Interviewer: Which surface of human prolactin-inducible protein does this nanobody cover?

The target: QDNTRKIIIKNFDIPKSVRPNDEVTAVLAVQTELKECMVVKTYLISSIPLQGAFNYKYTACLCDDNPKTFYWDFYTNRTVQIAAVVDVIRELGICPDDAAVIPIKNNRFYTIEILKVE

The starting nanobody: QWQLVESGGGLVQAGGSLRLSCTASGFILRNVLNGWYRQTAGNEREWVAFITQRGRTRYADSVEGRFTISRDNAKNTVYLQMNSLKPEDTAVYYCAAIGFDYERDRLTRYWGQGTPVTVSS

Co-folded model of the target and the binder:
């Protein structure tokens, strides 16, 4: 494949099921396989439009240490499929001394989960 | 090009079992969300079961405890084991693959042609 700057999605936790409009917290934990730092952008995409904090996009410095964890709080009244996306990007001012790998083309990872609404 | 081919449908008596298979070509099933949907005449397709890239499974309430989804990565095939079948399980069953379209920043859904299942009383 085309990517040597590997990310491990440790987990993407969403409740198995919720009632309509229950508050939902989605939790994404990621780790790099590299001994170097990388700048990552993380965000969620749903099968139907969702509003509010669901749409927040994080930018963080991911280094060879403990996984980084990202959180989204949101509501929905319908069952949805949700992708968590991790995009390795170039952005200055995020990692110390700008010591981060230069991303390659298509340097992104995703996993898709289902939030069931009863 | 992506293709999904279902097999294993047929006529079975209530209480019986069937195993549906869906083999993918042109892509690797483990890289996407895999699922089964079903459709009765005059209705929209409804989801039945999903298996994620990480191997987590999810089931619709109507089938939980009776159906099991699994994936054989070596054969690039996803299965739906359907036990304790009921007449209301009668439908055309569709294999689905759901991936992320990075260029359009959205989920993309691909379907097989379907395999009919009839459960007689």
């Amino acid at each position: 494949q085309d990517n040597t700057r590997k990310i491990i999605i440790k987990n993407f936790d969403i409740p198995k099921s919720v009632r309509p409009n229950d508050e939902v917290t989605a939790v994404l934990a990621v780790q790099t396989e590299l001994k170097e730092c990388m700048v990552v952008k993380t965000y969620l995409i749903s099968s139907i439009p969702l509003q509010g904090a669901f749409n927040y996009k994080y930018t963080a410095c991911l280094c060879d240490d403990n996984p980084k964890t990202f959180y989204w709080d949101f509501y929905t009244n319908r069952t949805v499929q949700i992708a968590a996306v991790v995009d390795v990007i170039r952005e200055l001012g995020i990692c110390p001394d700008d010591a981060a790998v230069i991303p390659i083309k298509n340097n992104r990872f995703y996993t898709i989960e289902i939030l069931k609404v009863e | 090009q992506w293709q999904l081919v279902e097999s294993g449908g047929g006529l079975v008596q209530a209480g019986g079992s069937l195993r549906l298979s869906c083999t993918a070509s042109g892509f690797i099933l483990r890289n996407v969300l895999n699922g089964w949907y079903r459709q009765t005449a005059g209705n929209e397709r409804e989801w039945v079961a999903f298996i994620t890239q990480r191997g987590r499974t999810r089931y619709a309430d109507s089938v939980e405890g009776r159906f099991t989804i699994s994936r054989d990565n070596a054969k690039n095939t996803v299965y739906l084991q359907m036990n304790s079948l009921k007449p209301e399980d009668t439908a055309v069953y569709y294999c689905a693959a759901i991936g992320f379209d990075y260029e359009r920043d959205r989920l993309t859904r691909y379907w097989g042609q379907g395999t009919p299942v009839t459960v007689s009383s």

Designer: Mostly beta strands, where target I45, V85, Y110, I112 and I114 offer nonpolar surface among charged residues. All structures and effects on binding here are computed, not measured. Numbering is sequential along each chain, without an antibody scheme.

Interviewer: Take G to P at position 99, F to L at 100 and L to I at 107, in CDR3.

Designer: G99 grazes target Y110 and I112, F100 rests on target I45, V85 and Y110, and L107 meets target S47, Q81 and I112. Predicted binding is greatly reduced, with no reliable pose to interpret.

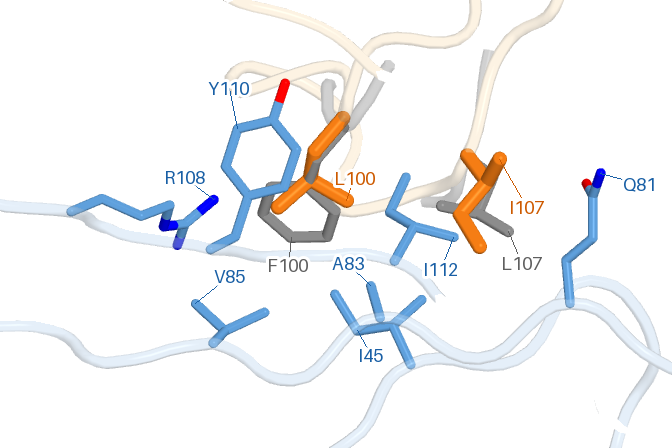
L to I at 107 and F to L at 100 near target I45, Y110 and I112, with old side chains gray, new ones orange and target residues blue. Throughout, dashed lines are the polar contacts of just the one model drawn; the discussion ignores those that don't recur across predictions.

Interviewer: L to V at position 33, Q to H at 53 and Y to E at 102?

Designer: L33 touches target Q81, I112 and I114. Q53 hydrogen-bonds to the target backbone at Y110 and I112, and Y102 to target D87 and R108. The calculation strongly disfavors this variant and cannot place it confidently.

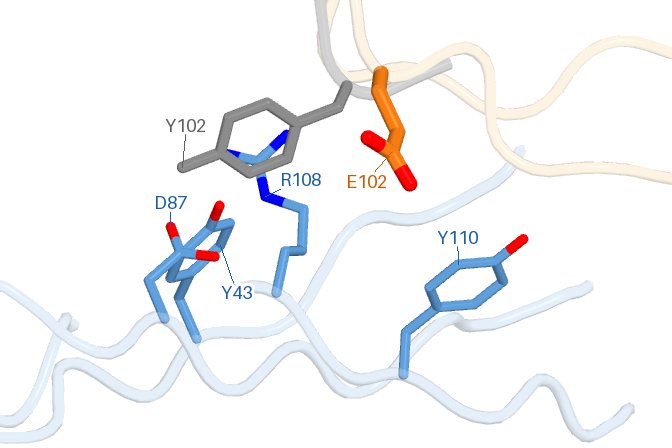
Y to E at 102, near target D87 and R108.

Interviewer: F to L at position 100 alone?

Designer: Without the ring against target I45, V85 and Y110, predicted binding is essentially unchanged. Leucine covers the same residues, suggesting aromaticity is dispensable.

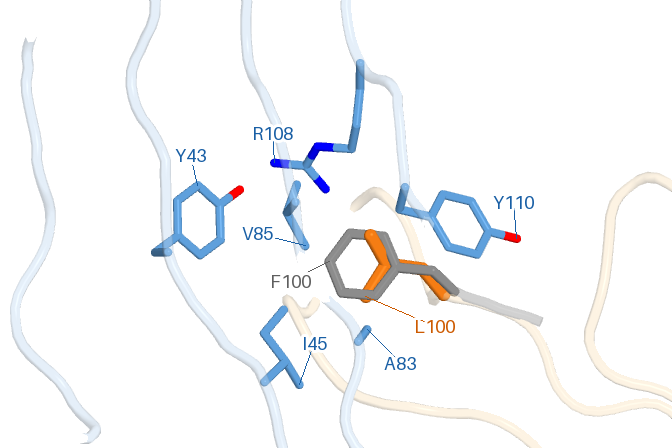
F to L at 100, near target I45, V85 and Y110.

Interviewer: That swap with T to S at position 52 and Q to N at 53?

Designer: T52 brushes target I112 and E113, beside Q53's bonds to the backbone. Predicted binding is reduced. S52 bonds to target E113 and N53 to target T111, while L33 loses target I114. The CDR2 pair may be responsible.

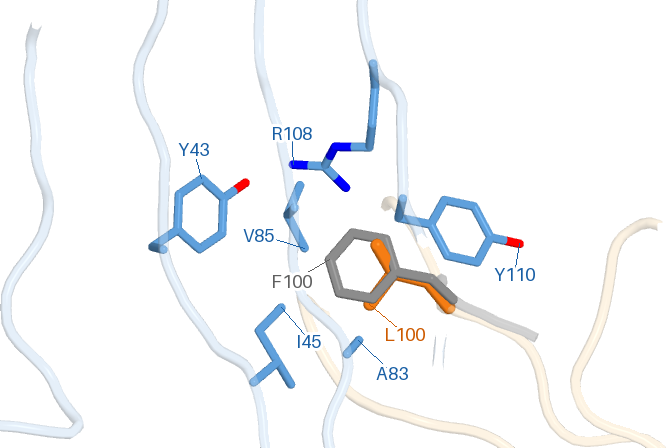
F to L at 100, near target I45 and R108.

Interviewer: G to V at position 99?

Designer: Glycine lies lightly against target Y110 and I112. The swap is disfavored by the calculation. Valine adds no packing and L33 loses target Q81 and I114, so the bulk may shift neighboring loops in this parent sequence.

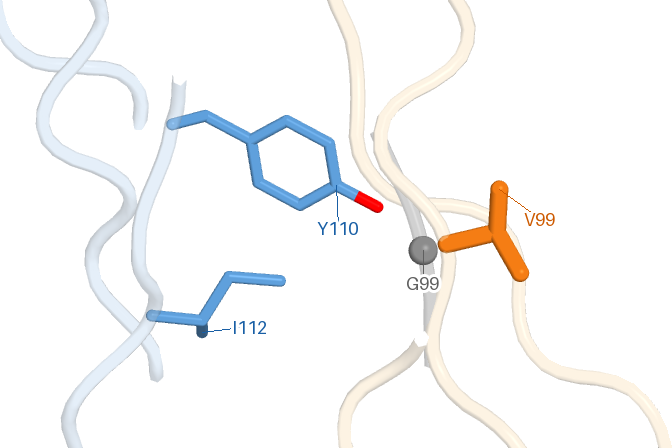
G to V at 99, near target Y110 and I112.

Interviewer: Q to A at position 53?

Designer: Glutamine bonds to the target backbone at Y110 and I112, yet predicted binding holds steady. Alanine makes no lasting contact, so those bonds seem expendable.

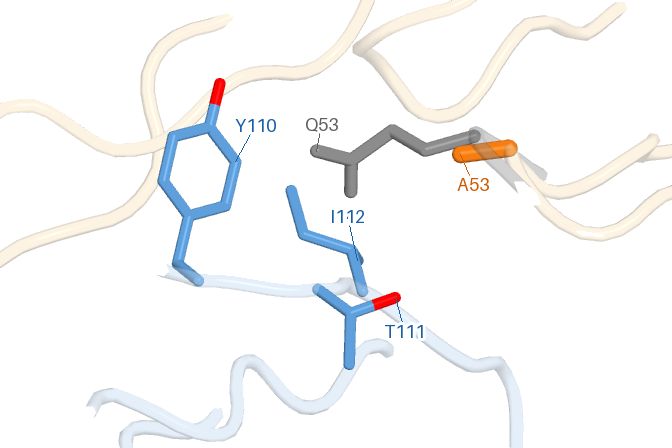
Q to A at 53, near target Y110 and I112.

Interviewer: G to P at position 99, F to L at 100 and D to N at 105?

Designer: The first two adjoin target Y110, and D105 hydrogen-bonds to target Y43. Predicted binding is sharply reduced, without a dependable pose. Proline, which restricts the backbone, is a plausible cause.

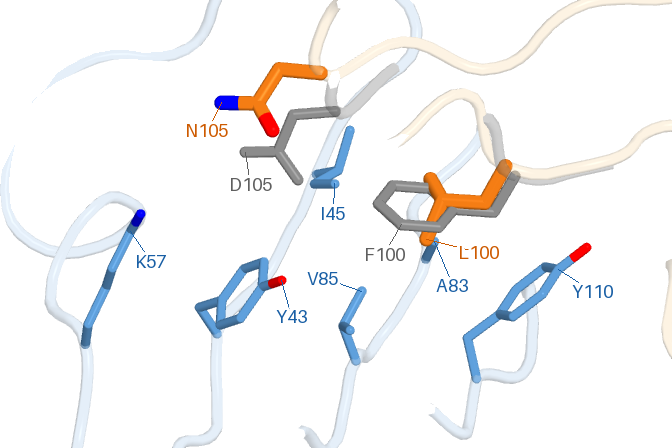
F to L at 100 and D to N at 105, near target Y43 and I45.

Interviewer: Q to Y at position 53, G to M at 99 and R to L at 109?

Designer: Q53 and G99 face target Y110 and I112, while R109 bonds to target Q81. The calculation heavily disfavors the combination, leaving no trustworthy structure to explain why.

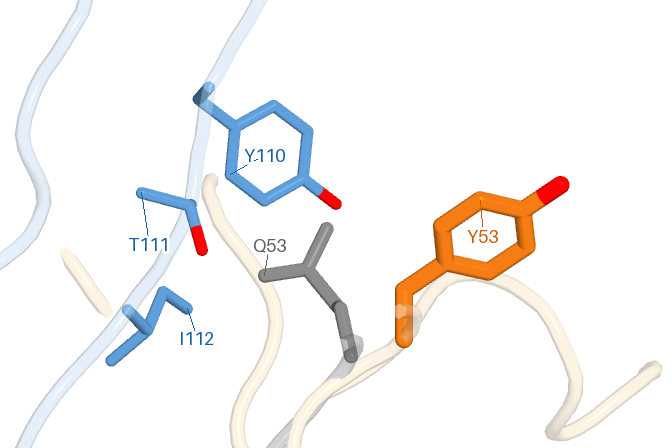
Q to Y at 53, near target Y110 and I112.

Interviewer: V to I at position 32, R to Y at 56 and G to Y at 99?

Designer: V32 and G99 skim target Y110, and R56 forms salt bridges with target D13 and E113. Predicted binding is greatly reduced and the pose uncertain. Crowding at 99 is one possibility.

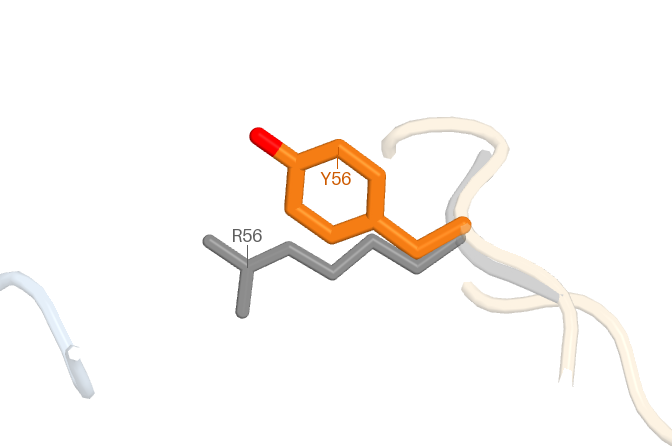
R to Y at 56, with the old binder laid onto the new pose and no target residue close enough to draw.

Interviewer: Y to E at position 102 alone?

Designer: Tyrosine contacts target D87 and R108. Predicted binding stays about level. Glutamate still lies against R108 and bonds to it through backbone, which may suffice.

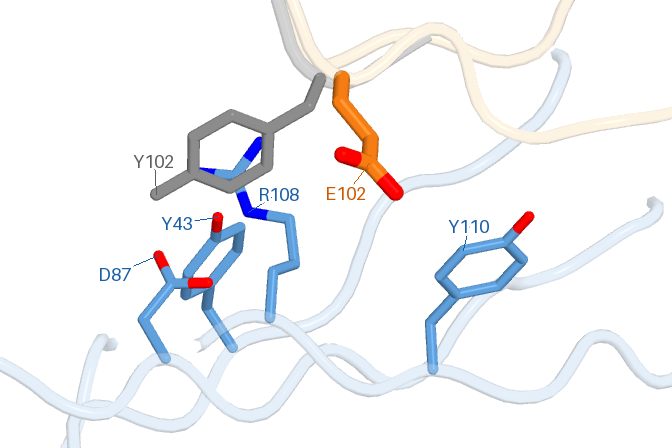
Y to E at 102, near target D87 and R108.

Interviewer: In CDR2, R to F at position 54, T to I at 57 and R to Y at 58?

Designer: R54 bonds to the target backbone at I9 and K10, T57 has no stable partner, and R58 touches target K16 and I114. Predicted binding is improved, making this the parent sequence. F54 covers target I9, K10, N11 and T111, and I57's backbone bonds to target K16. Y58 keeps arginine's packing and adds a bond to target I114's backbone. Together they may fit these strands more closely.

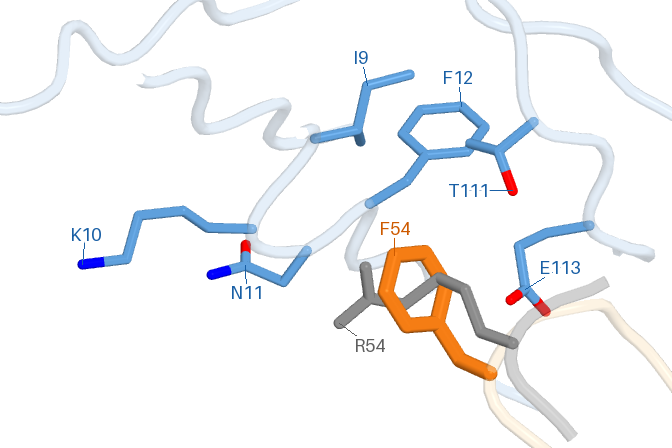
R to F at 54, near target I9, K10, N11 and T111.

Interviewer: F to L at position 100, D to N at 105 and R to T at 109?

Designer: F100 covers target I45, A83, V85 and Y110; D105 and R109 bond to target Y43 and Q81 respectively. The calculation favors this variant, which becomes the parent sequence. L100 retains most packing, N105 meets target I45, and T109 has no steady partner. These contacts don't readily explain the gain.

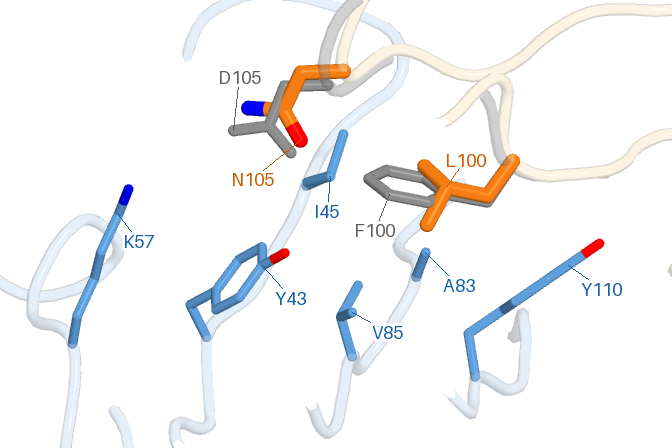
F to L at 100 and D to N at 105, near target Y43 and I45.

Interviewer: F back to R at position 54?

Designer: The ring spans target I9 to N11 and T111. Predicted binding is about unchanged, and F54 stays. Arginine regains its bonds to the target backbone, apparently a comparable solution.

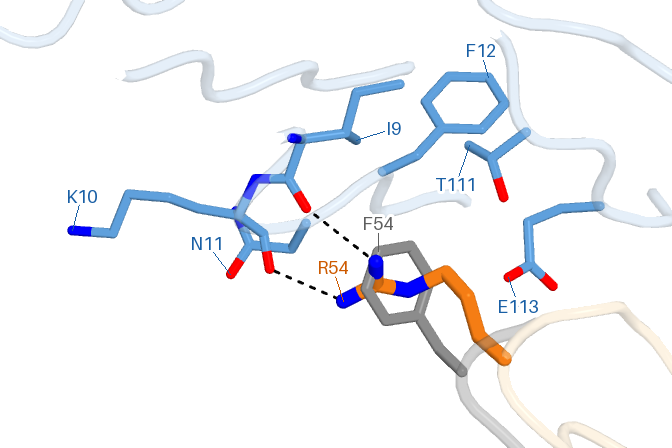
F to R at 54, near target I9, K10 and T111.

Interviewer: Y back to R at position 58?

Designer: Tyrosine lies against target K16 and I114. Predicted binding is probably reduced. Arginine keeps that packing but bonds to K16's backbone instead of I114's, and binder I57 loses its bond. A neutral ring may suit the neighboring lysine better than another positive charge.

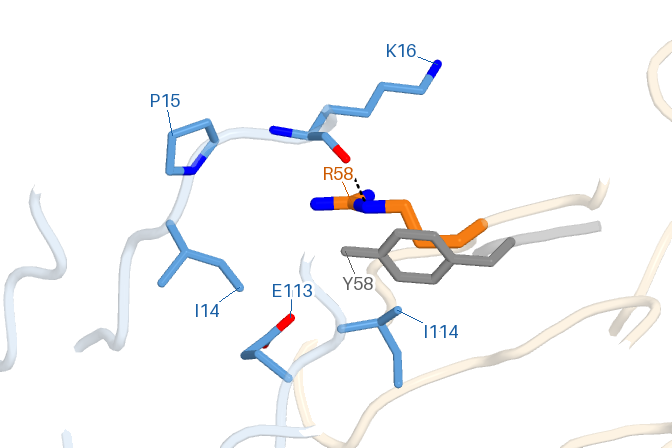
Y to R at 58, near target K16 and I114.

Interviewer: I to V at position 98, G to V at 99 and L to I at 107?

Designer: I98 and G99 graze target I112; L107 meets target S47, Q81 and I112. Predicted binding is roughly unchanged, so the parent sequence stands. V98 touches target Q81, and I107 spreads toward target I45 and A83. Valine at 99 is tolerated here, perhaps because its neighbors differ.

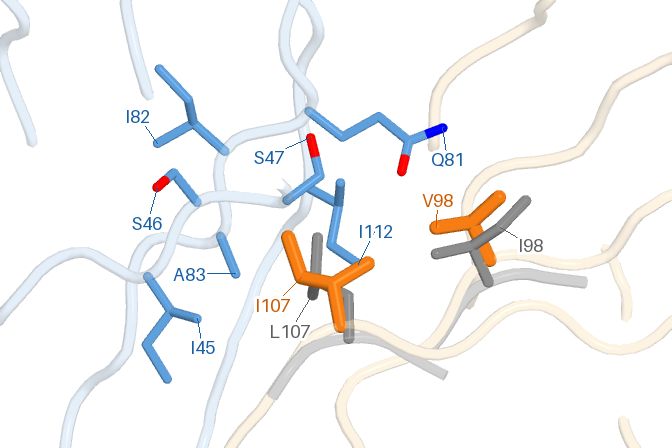
L to I at 107 and I to V at 98, near target I45, S47 and Q81.

Interviewer: R to N at position 56?

Designer: Arginine now touches target K16 and bonds to target I14's backbone. Predicted binding is slightly improved, and the swap is kept. N56 and Y58 both gain hydrogen bonds to target E113, which may explain the edge.

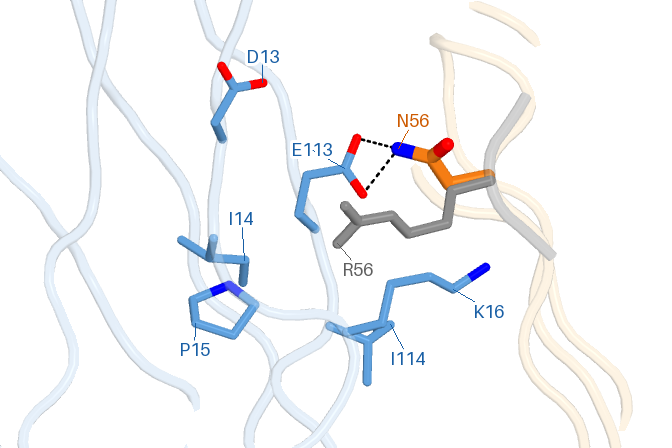
R to N at 56, near target I14, K16 and E113.

Interviewer: Which design comes out best?

Designer: That last variant, with predicted binding far improved over the start. It carries F54, N56, I57, Y58, L100, N105 and T109: QWQLVESGGGLVQAGGSLRLSCTASGFILRNVLNGWYRQTAGNEREWVAFITQFGNIYYADSVEGRFTISRDNAKNTVYLQMNSLKPEDTAVYYCAAIGLDYERNRLTTYWGQGTPVTVSS

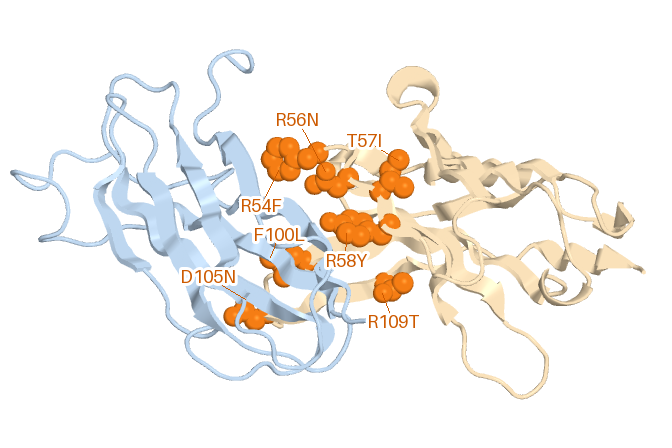
The final complex, target pale blue and binder pale orange, with side chains changed from the start as orange spheres.

Interviewer: What does this target want from a binder?

Designer: The predictions favor nonpolar cover with hydrogen bonds alongside. Binder L33, F50 and L107 cover the patch around target I112 and I114, while leucine or phenylalanine at 100 covers target I45, V85 and Y110. Near target K16 and E113, they lean toward neutral hydrogen-bonding side chains over arginine: probably tyrosine at 58, and slightly asparagine at 56. Binder I57, N105 and T109 are supported only in combinations.

Position 54 accepts phenylalanine or arginine, 53 tolerates alanine and 102 glutamate. The predictions argue against shortening 52 and 53 together, and for keeping glycine at 99: valine depends on context, and every variant with proline, methionine or tyrosine there is strongly disfavored, though each carries other swaps too.